# Changing a nanobody against a phosphoribosyltransferase domain-containing protein

Target, a phosphoribosyltransferase domain-containing protein: MEKHFLDEETLIQDAFRLGVKILESGFRPTFIVGLWRGGSSVGIYVQECLQTLGVKTDHISLRTSYKGQPAYQSMVNNPEDIRVHGTQYLVENLNADDGLLIVDDVFSSGQNISAVLQRLKKHLKCNLPTDIRIATLYQKPSMNQTDFGPDYYLHETDDWLVFPYELTGLSIEEIAQHKPHVSPLLVHDLVETAPEA

Starting nanobody, numbered sequentially rather than by an antibody scheme: DVQLVESGGGLVQPGGSLRLSCAASESIARSLTMAWYRQGPGEQRELVAVIRFFDFTTYADSVKGRFTISRDNAKNMVYLLMSNLRPEDTAVYYCNRGPNDPWGQGTQVTVSS

Computed backbone of the complex, before any changes:
Amino acid sequence: MEKHFLDEETLIQDAFRLGVKILESGFRPTFIVGLWRGGSSVGIYVQECLQTLGVKTDHISLRTSYKGQPAYQSMVNNPEDIRVHGTQYLVENLNADDGLLIVDDVFSSGQNISAVLQRLKKHLKCNLPTDIRIATLYQKPSMNQTDFGPDYYLHETDDWLVFPYELTGLSIEEIAQHKPHVSPLLVHDLVETAPEA
Amino acid sequence: DVQLVESGGGLVQPGGSLRLSCAASESIARSLTMAWYRQGPGEQRELVAVIRFFDFTTYADSVKGRFTISRDNAKNMVYLLMSNLRPEDTAVYYCNRGPNDPWGQGTQVTVSS
């Protein structure tokens, strides 16, 4: 599985293209949810594109969390252990005639979106927007664990995507090669002892 | 340009059955919500049946127990099985992801004795 490094300029341009694709479909969202982390970044550009083209939206970022770090993958089987933060604003402000746009950088398993949808369905009931759409830059259909997918996307891939804001899981050599402006920032002249316990 | 096509309408006697089909692109067919609407002569378009994420379905009271919405993601199809049809079910039927998308041409269902 080969890593595909995305540069920031390409990501920004693609996020604006995603915004145009949404507009051209005829969908006029009234509310945008950006899923932390990449969905918040992509969502900013999508919202800016839509607002510039005359579509005004409200917005919020949501995140998911699990009890205990080692349970990430196993917690897919225990939805009660998935917390979705920030939904209160949506519960208070959404109604059935709203158009809700959920934004992420990549649709892979879809489990974070599934958790958000479960929470919204439970709490909004008859106020749940009748028109909910998903927009991502990428999707990985082979990894999809849901019965739905993104309504809007630009690319499909099976590659390991490395987004511009990602450093975790990269070697020092990979950072130097693909993120040359970041690499010098990580090598600071600090008075240090052995790594912390 | 054409993202979805409704079909399967026709003339049917009261008590009869029809299956409407909506052929759509993969992204439309696998949307979080797909719905059937109808518009009778001189009437406003009304929601008939909805299939949502997790295969949750809802129906208008006037069709509950008689109509069934379903979808087949492998074929990118959404269906409306209509049973025990009545004259008041006469309408043009439309499928759509939601009210903000452009409408297709629909498919005419006529129930007459």

All structures and outcomes here are computed predictions, not laboratory measurements.

## Arginine 30 to lysine, phenylalanine 53 to tryptophan

The binder's Arg30 touches target Asp147 and hydrogen-bonds to the Thr146 and Gly149 backbones. Its Phe53 rests against target Leu117, Leu128 and Ile132. How would affinity compare with lysine and tryptophan there?

Predicted affinity is higher, so this variant becomes the parent, the design that further steps modify. Lys30 keeps the Gly149 bond, loses Thr146 and trades Asp147 for target Phe148, which Trp53 also reaches. Broader hydrophobic contact may help, though neither change is tested alone.

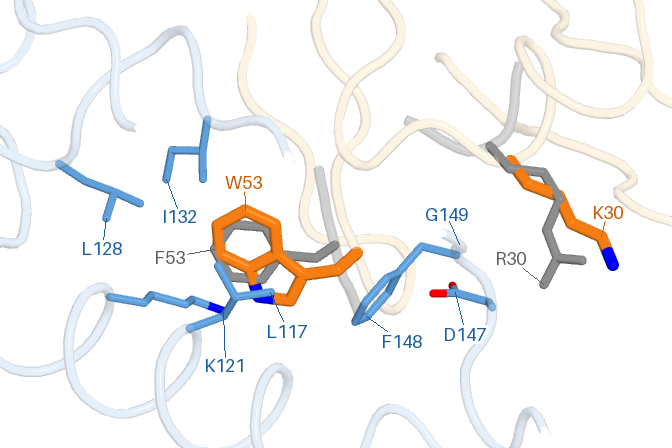
Lys30 and Trp53 near target Leu117 and Phe148, with old side chains gray, new ones orange and target residues blue. Throughout, dashed lines are the polar contacts of just the one model drawn; a bond that most other predictions lack is treated as absent in the text.

## Glycine 98 to alanine

The binder's Gly98, in CDR3, has no lasting target contact. Where does an alanine variant land relative to the parent?

Far below it in predicted binding, and glycine stays. No reliable complex emerges, perhaps because the loop needs glycine's flexibility or lacks room for a methyl group.

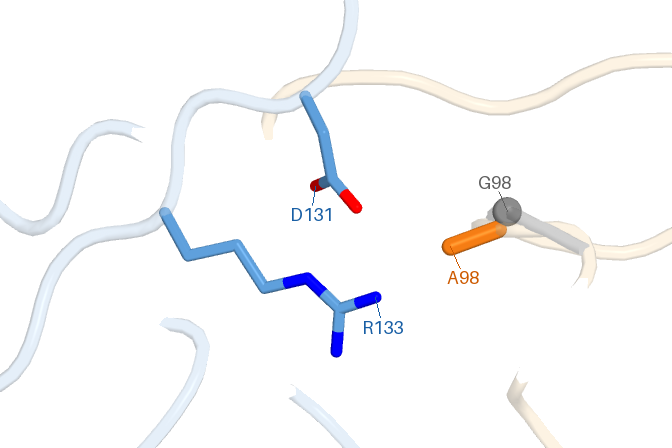
Glycine 98 to alanine, near target Asp131 and Arg133.

## Arginine 52 to phenylalanine

In CDR2, Arg52 touches target Leu128 and hydrogen-bonds to the Pro129 backbone. Does phenylalanine damage binding?

No, predicted binding improves, and the change is kept. Phe52 covers target Leu128, Pro129 and Thr130, a stretch that seems to suit a nonpolar ring. Binder Thr33 and Val50 also settle against Thr130, while binder Phe54 leaves target Thr146 and Asp147.

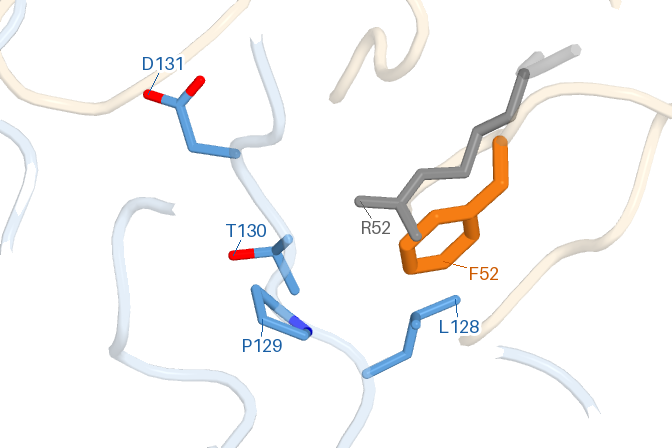
Arginine 52 to phenylalanine, near target Leu128, Pro129 and Thr130.

## Threonine 33 to asparagine

In CDR1, Thr33 lies against target Thr130 and Ile132, hydrogen-bonding to the former's backbone. What is the expected effect of asparagine?

Essentially none, so the parent stands. Asn33 loses the packing but keeps the hydrogen bond, which may be what matters more.

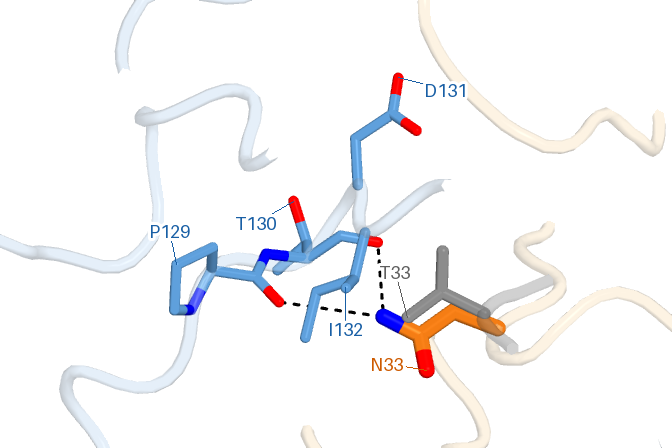
Threonine 33 to asparagine, near target Thr130 and Ile132.

## Serine 31 to leucine, threonine 33 to asparagine

Binder Ser31 hydrogen-bonds to target Asp151, and binder Thr33 still meets target Thr130 and Ile132. With both replaced, how would affinity compare?

It is predicted to be higher, and both changes carry forward. Leu31 only grazes Asp151, but Asn33 now bonds to the Thr130 and Ile132 backbones and touches target Asp131. Binder Arg97 also gains a bond to the Ile132 backbone. Since asparagine alone is neutral, leucine appears to contribute, possibly by reseating the loop.

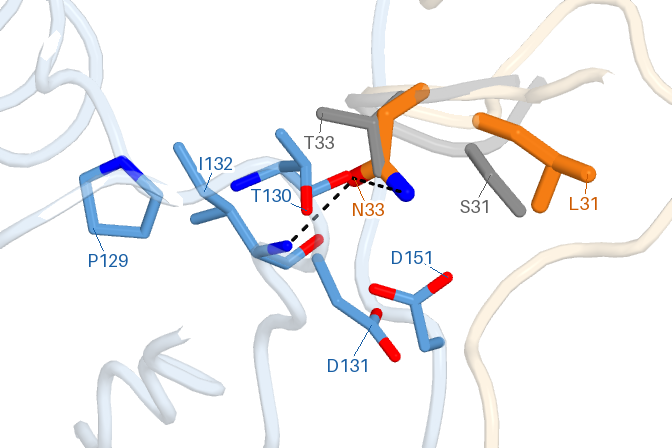
The changes to Leu31 and Asn33, near target Thr130, Ile132 and Asp151.

## Leucine 32 to phenylalanine

The binder's Leu32 nestles among target Leu117, Ile132, Ile134 and Phe148. Where does phenylalanine place the design?

Far below the parent in modelled binding, so leucine stays. The variant cannot be placed with confidence, suggesting that a rigid, larger ring fits this hydrophobic pocket poorly.

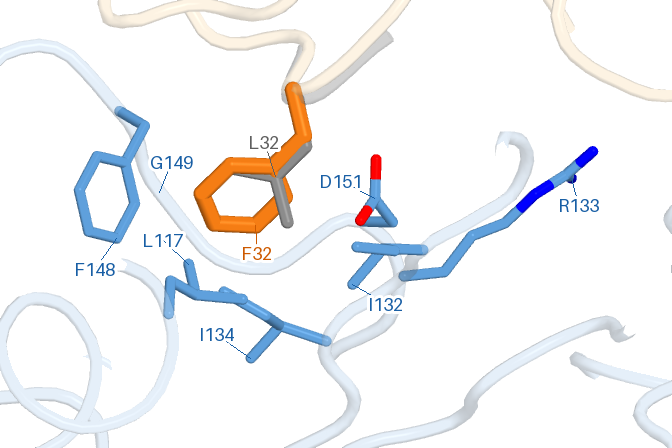
Leucine 32 to phenylalanine, near target Leu117, Ile134 and Phe148.

## Leucine 31 to threonine, phenylalanine 52 to tyrosine

Binder Leu31 brushes target Asp151, while binder Phe52 spans target Leu128 through Thr130. Does this pair of changes damage binding?

Yes, predicted binding suffers, and both are dropped. Thr31 remains marginal, while Tyr52 keeps the packing and adds hydrogen bonds to the Leu128 and Pro129 backbones. The contacts do not explain the loss.

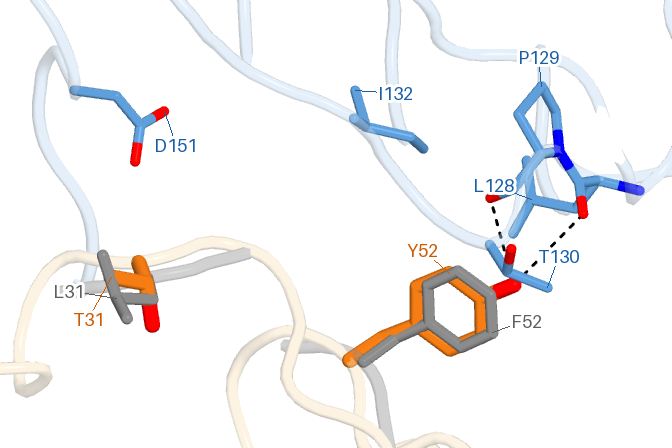
The changes to Thr31 and Tyr52, near target Leu128, Pro129 and Asp151.

## Arginine 97 to glutamate

In CDR3, Arg97 forms a salt bridge with target Asp151, bonds to the Ile132 backbone and leans on target Arg133 despite their shared charge. What should glutamate do?

It is expected to diminish binding greatly, so arginine stays. Glu97 loses those contacts and puts a negative charge near Asp151, probably turning attraction into repulsion.

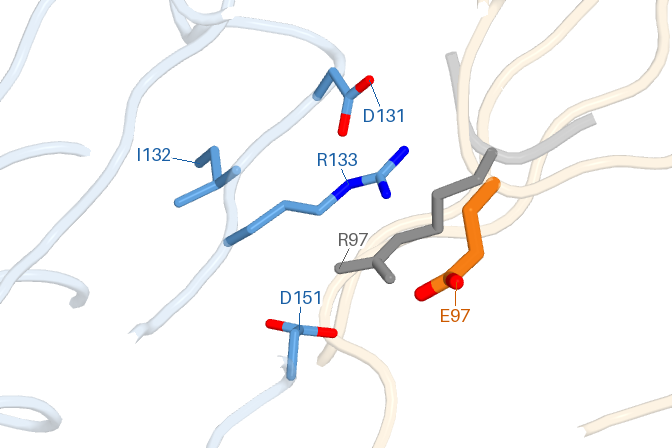
Arginine 97 to glutamate, near target Arg133 and Asp151.

## Alanine 29 to phenylalanine, arginine 97 to tyrosine

Binder Ala29 scarcely reaches target Asp147, whereas binder Arg97 engages target Ile132, Arg133 and Asp151. How would affinity compare with aromatic rings at both positions?

Predicted affinity is far lower, and the parent remains. No dependable binding arrangement appears. Losing the salt bridge is a plausible cause, though bulk at position 29 may contribute.

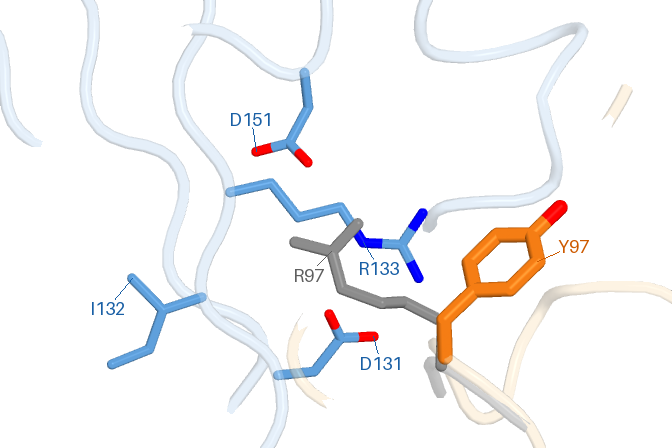
Arginine 97 to tyrosine, laid onto the parent's pose near target Arg133 and Asp151.

## Asparagine 33 to tyrosine, phenylalanine 54 to histidine

Binder Asn33 bonds to the target's Thr130 and Ile132 backbones and touches Asp131. Binder Phe54 has no consistent partner in this parent. Where does the variant land?

Far below in computed binding, so it is discarded. Its placement is uncertain. Tyrosine may be too large to sit so near the target backbone, but histidine's share cannot be separated.

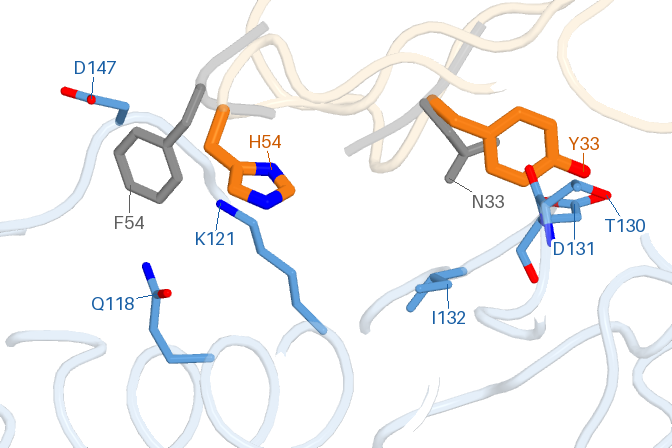
The changes to Tyr33 and His54, laid onto the parent's pose near target Gln118, Thr130 and Ile132.

## Tryptophan 53 to phenylalanine, asparagine 100 to threonine

Binder Trp53 now contacts target Leu117 and Phe148, and Asn100 in CDR3 touches target Arg28. Does replacing them damage binding?

No, predicted binding improves, making this the parent. Phe53 meets target Leu117, Lys121 and Leu128, and its neighbor Phe54 regains target Leu117 and Gln118. Thr100 keeps Arg28 and bonds to the backbone of target Gly26. The gain could come from that bond, from the smaller ring leaving room for Phe54, or both.

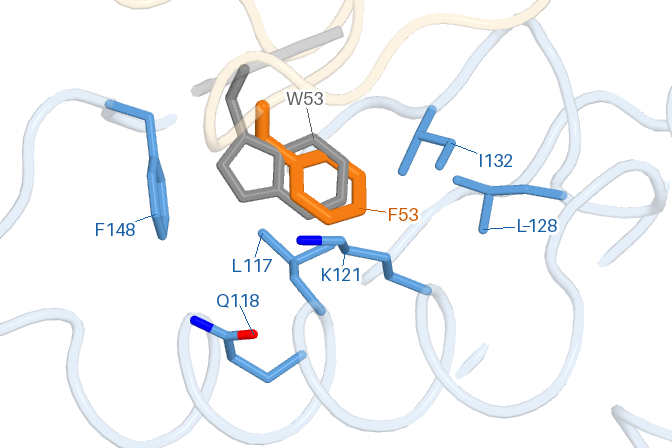
Tryptophan 53 to phenylalanine, near target Leu117, Lys121 and Leu128.

## Phenylalanine 56 to tyrosine, glycine 98 to arginine

Binder Phe56 rests on target Lys121, Lys125 and Leu128, while binder Gly98 skims target Asp131 and Arg133. What is this step's expected effect?

Binding is expected to fall sharply, and neither change is kept. No convincing complex forms in the prediction. Given the alanine result, crowding at position 98 is a likely cause, though tyrosine is untested alone.

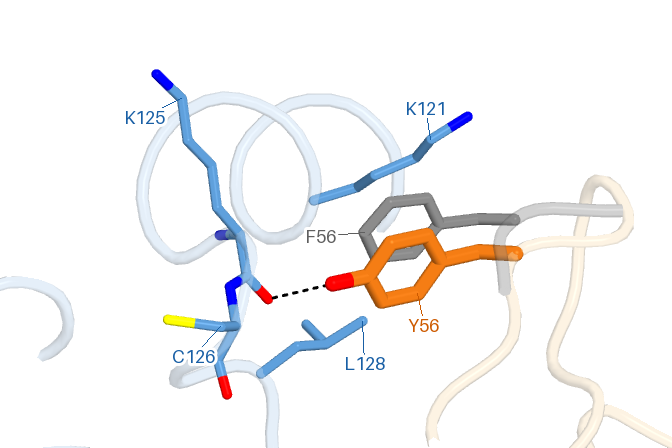
Phenylalanine 56 to tyrosine, near target Lys121, Lys125 and Leu128.

## Leucine 32 to phenylalanine, phenylalanine 53 to methionine

Binder Leu32 fills the pocket containing target Ile134, and binder Phe53 meets target Leu117, Lys121 and Leu128. How would affinity compare after both changes?

It is predicted to be much lower, so the parent holds. Phe32 keeps the other pocket contacts but misses Ile134, and Met53 shifts to target Asp147 and Phe148. Both may loosen the hydrophobic fit.

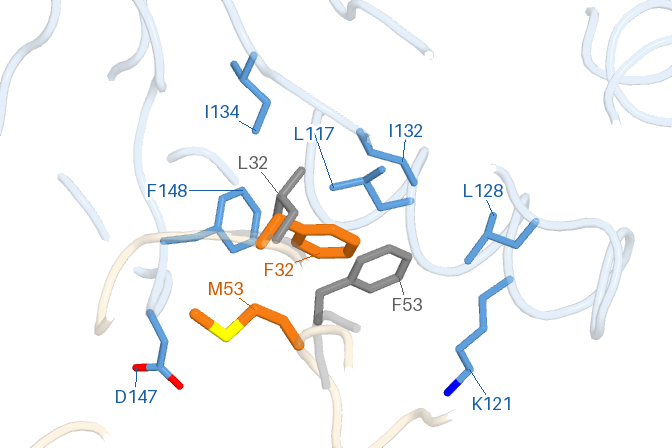
The changes to Phe32 and Met53, near target Leu117, Ile134 and Phe148.

## Arginine 97 to aspartate, aspartate 101 to histidine

Binder Arg97 and Asp101 form salt bridges with target Asp151 and Arg133, respectively. Does changing them damage binding?

Yes, predicted binding suffers severely, and both originals stay. The variant has no trustworthy placement, probably because CDR3 no longer complements the target's charges.

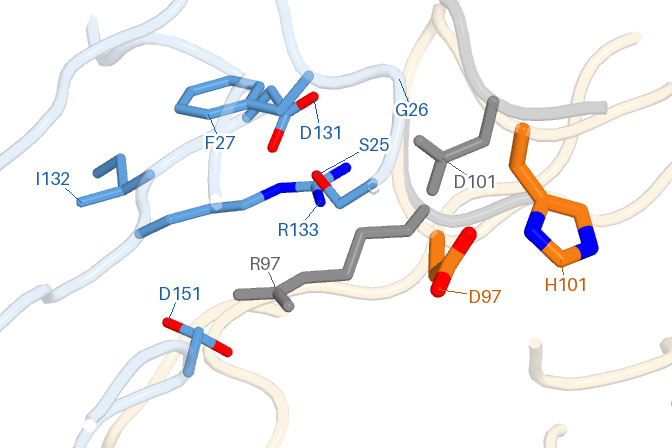
The changes to Asp97 and His101, near target Arg133 and Asp151.

## Leucine 32 to lysine, phenylalanine 53 to leucine

Binder Leu32 and Phe53 together cover the hydrophobic surface around target Leu117. What should lysine and leucine do?

They are expected to diminish binding greatly and are not retained. The complex is too uncertain to read contacts from. Burying lysine's charge would probably be costly, and losing the ring may add to that.

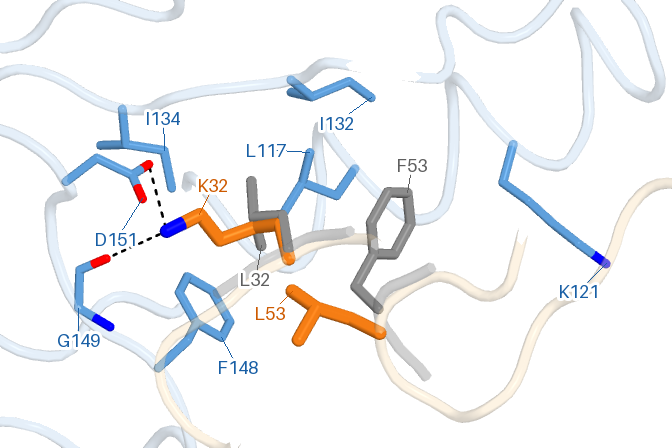
The changes to Lys32 and Leu53, near target Leu117, Ile132 and Phe148.

## Phenylalanine 53 to glutamine, phenylalanine 54 to serine

Binder Phe53 touches target Leu117, Lys121 and Leu128, and binder Phe54 touches target Ser114, Leu117, Gln118 and Phe148. How would affinity compare with polar replacements?

Predicted affinity is far lower, leaving the parent in place. Gln53 reaches only Phe148, Ser54 holds no lasting contact, and binder Leu32 slips off target Ile134. The target's helix appears to need nonpolar cover.

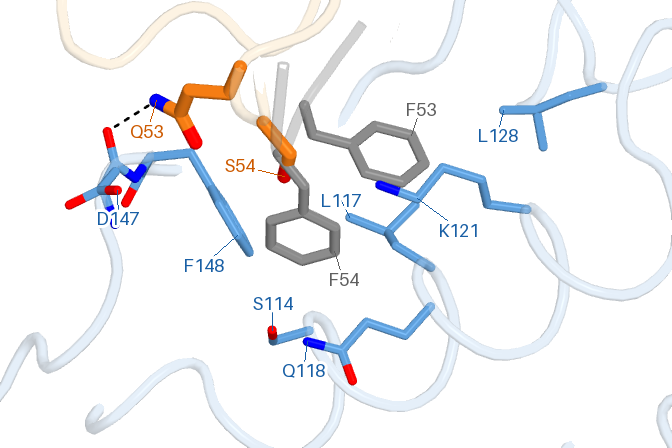
The changes to Gln53 and Ser54, near target Ser114, Leu117 and Phe148.

## The resulting design

The best design carries arginine 30 to lysine, serine 31 to leucine, threonine 33 to asparagine, arginine 52 to phenylalanine and asparagine 100 to threonine. Its interface is confidently modelled, and its predicted binding is far better than the starting nanobody's.

Its sequence: DVQLVESGGGLVQPGGSLRLSCAASESIAKLLNMAWYRQGPGEQRELVAVIFFFDFTTYADSVKGRFTISRDNAKNMVYLLMSNLRPEDTAVYYCNRGPTDPWGQGTQVTVSS

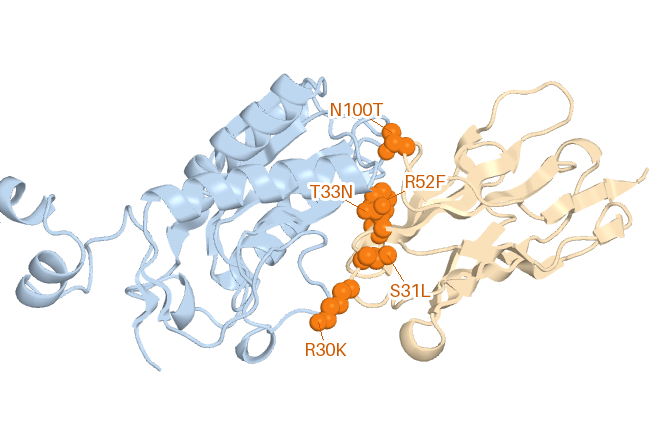
The whole final complex, target pale blue and binder pale orange, with side chains that differ from the start as orange spheres.

## What this target wants

The predictions favor a closely fitted hydrophobic center. Binder Leu32 sits among target Leu117, Ile132, Ile134 and Phe148, while binder phenylalanines 52, 53, 54 and 56 cover the target's Leu117 helix and Leu128 loop.

Around that center they favor matched polar groups: binder Asn33 and Thr100 bonding to target backbone, and binder Arg97 and Asp101 pairing with target Asp151 and Arg133. Binder position 98 is best left as glycine.

In the binder, they disfavor phenylalanine at 32 and an acid at 97. Paired changes also argue, less directly, against charge at 32, a large ring at 33 and polar residues at 53 and 54. Extra hydrogen bonds alone do not guarantee better predicted binding.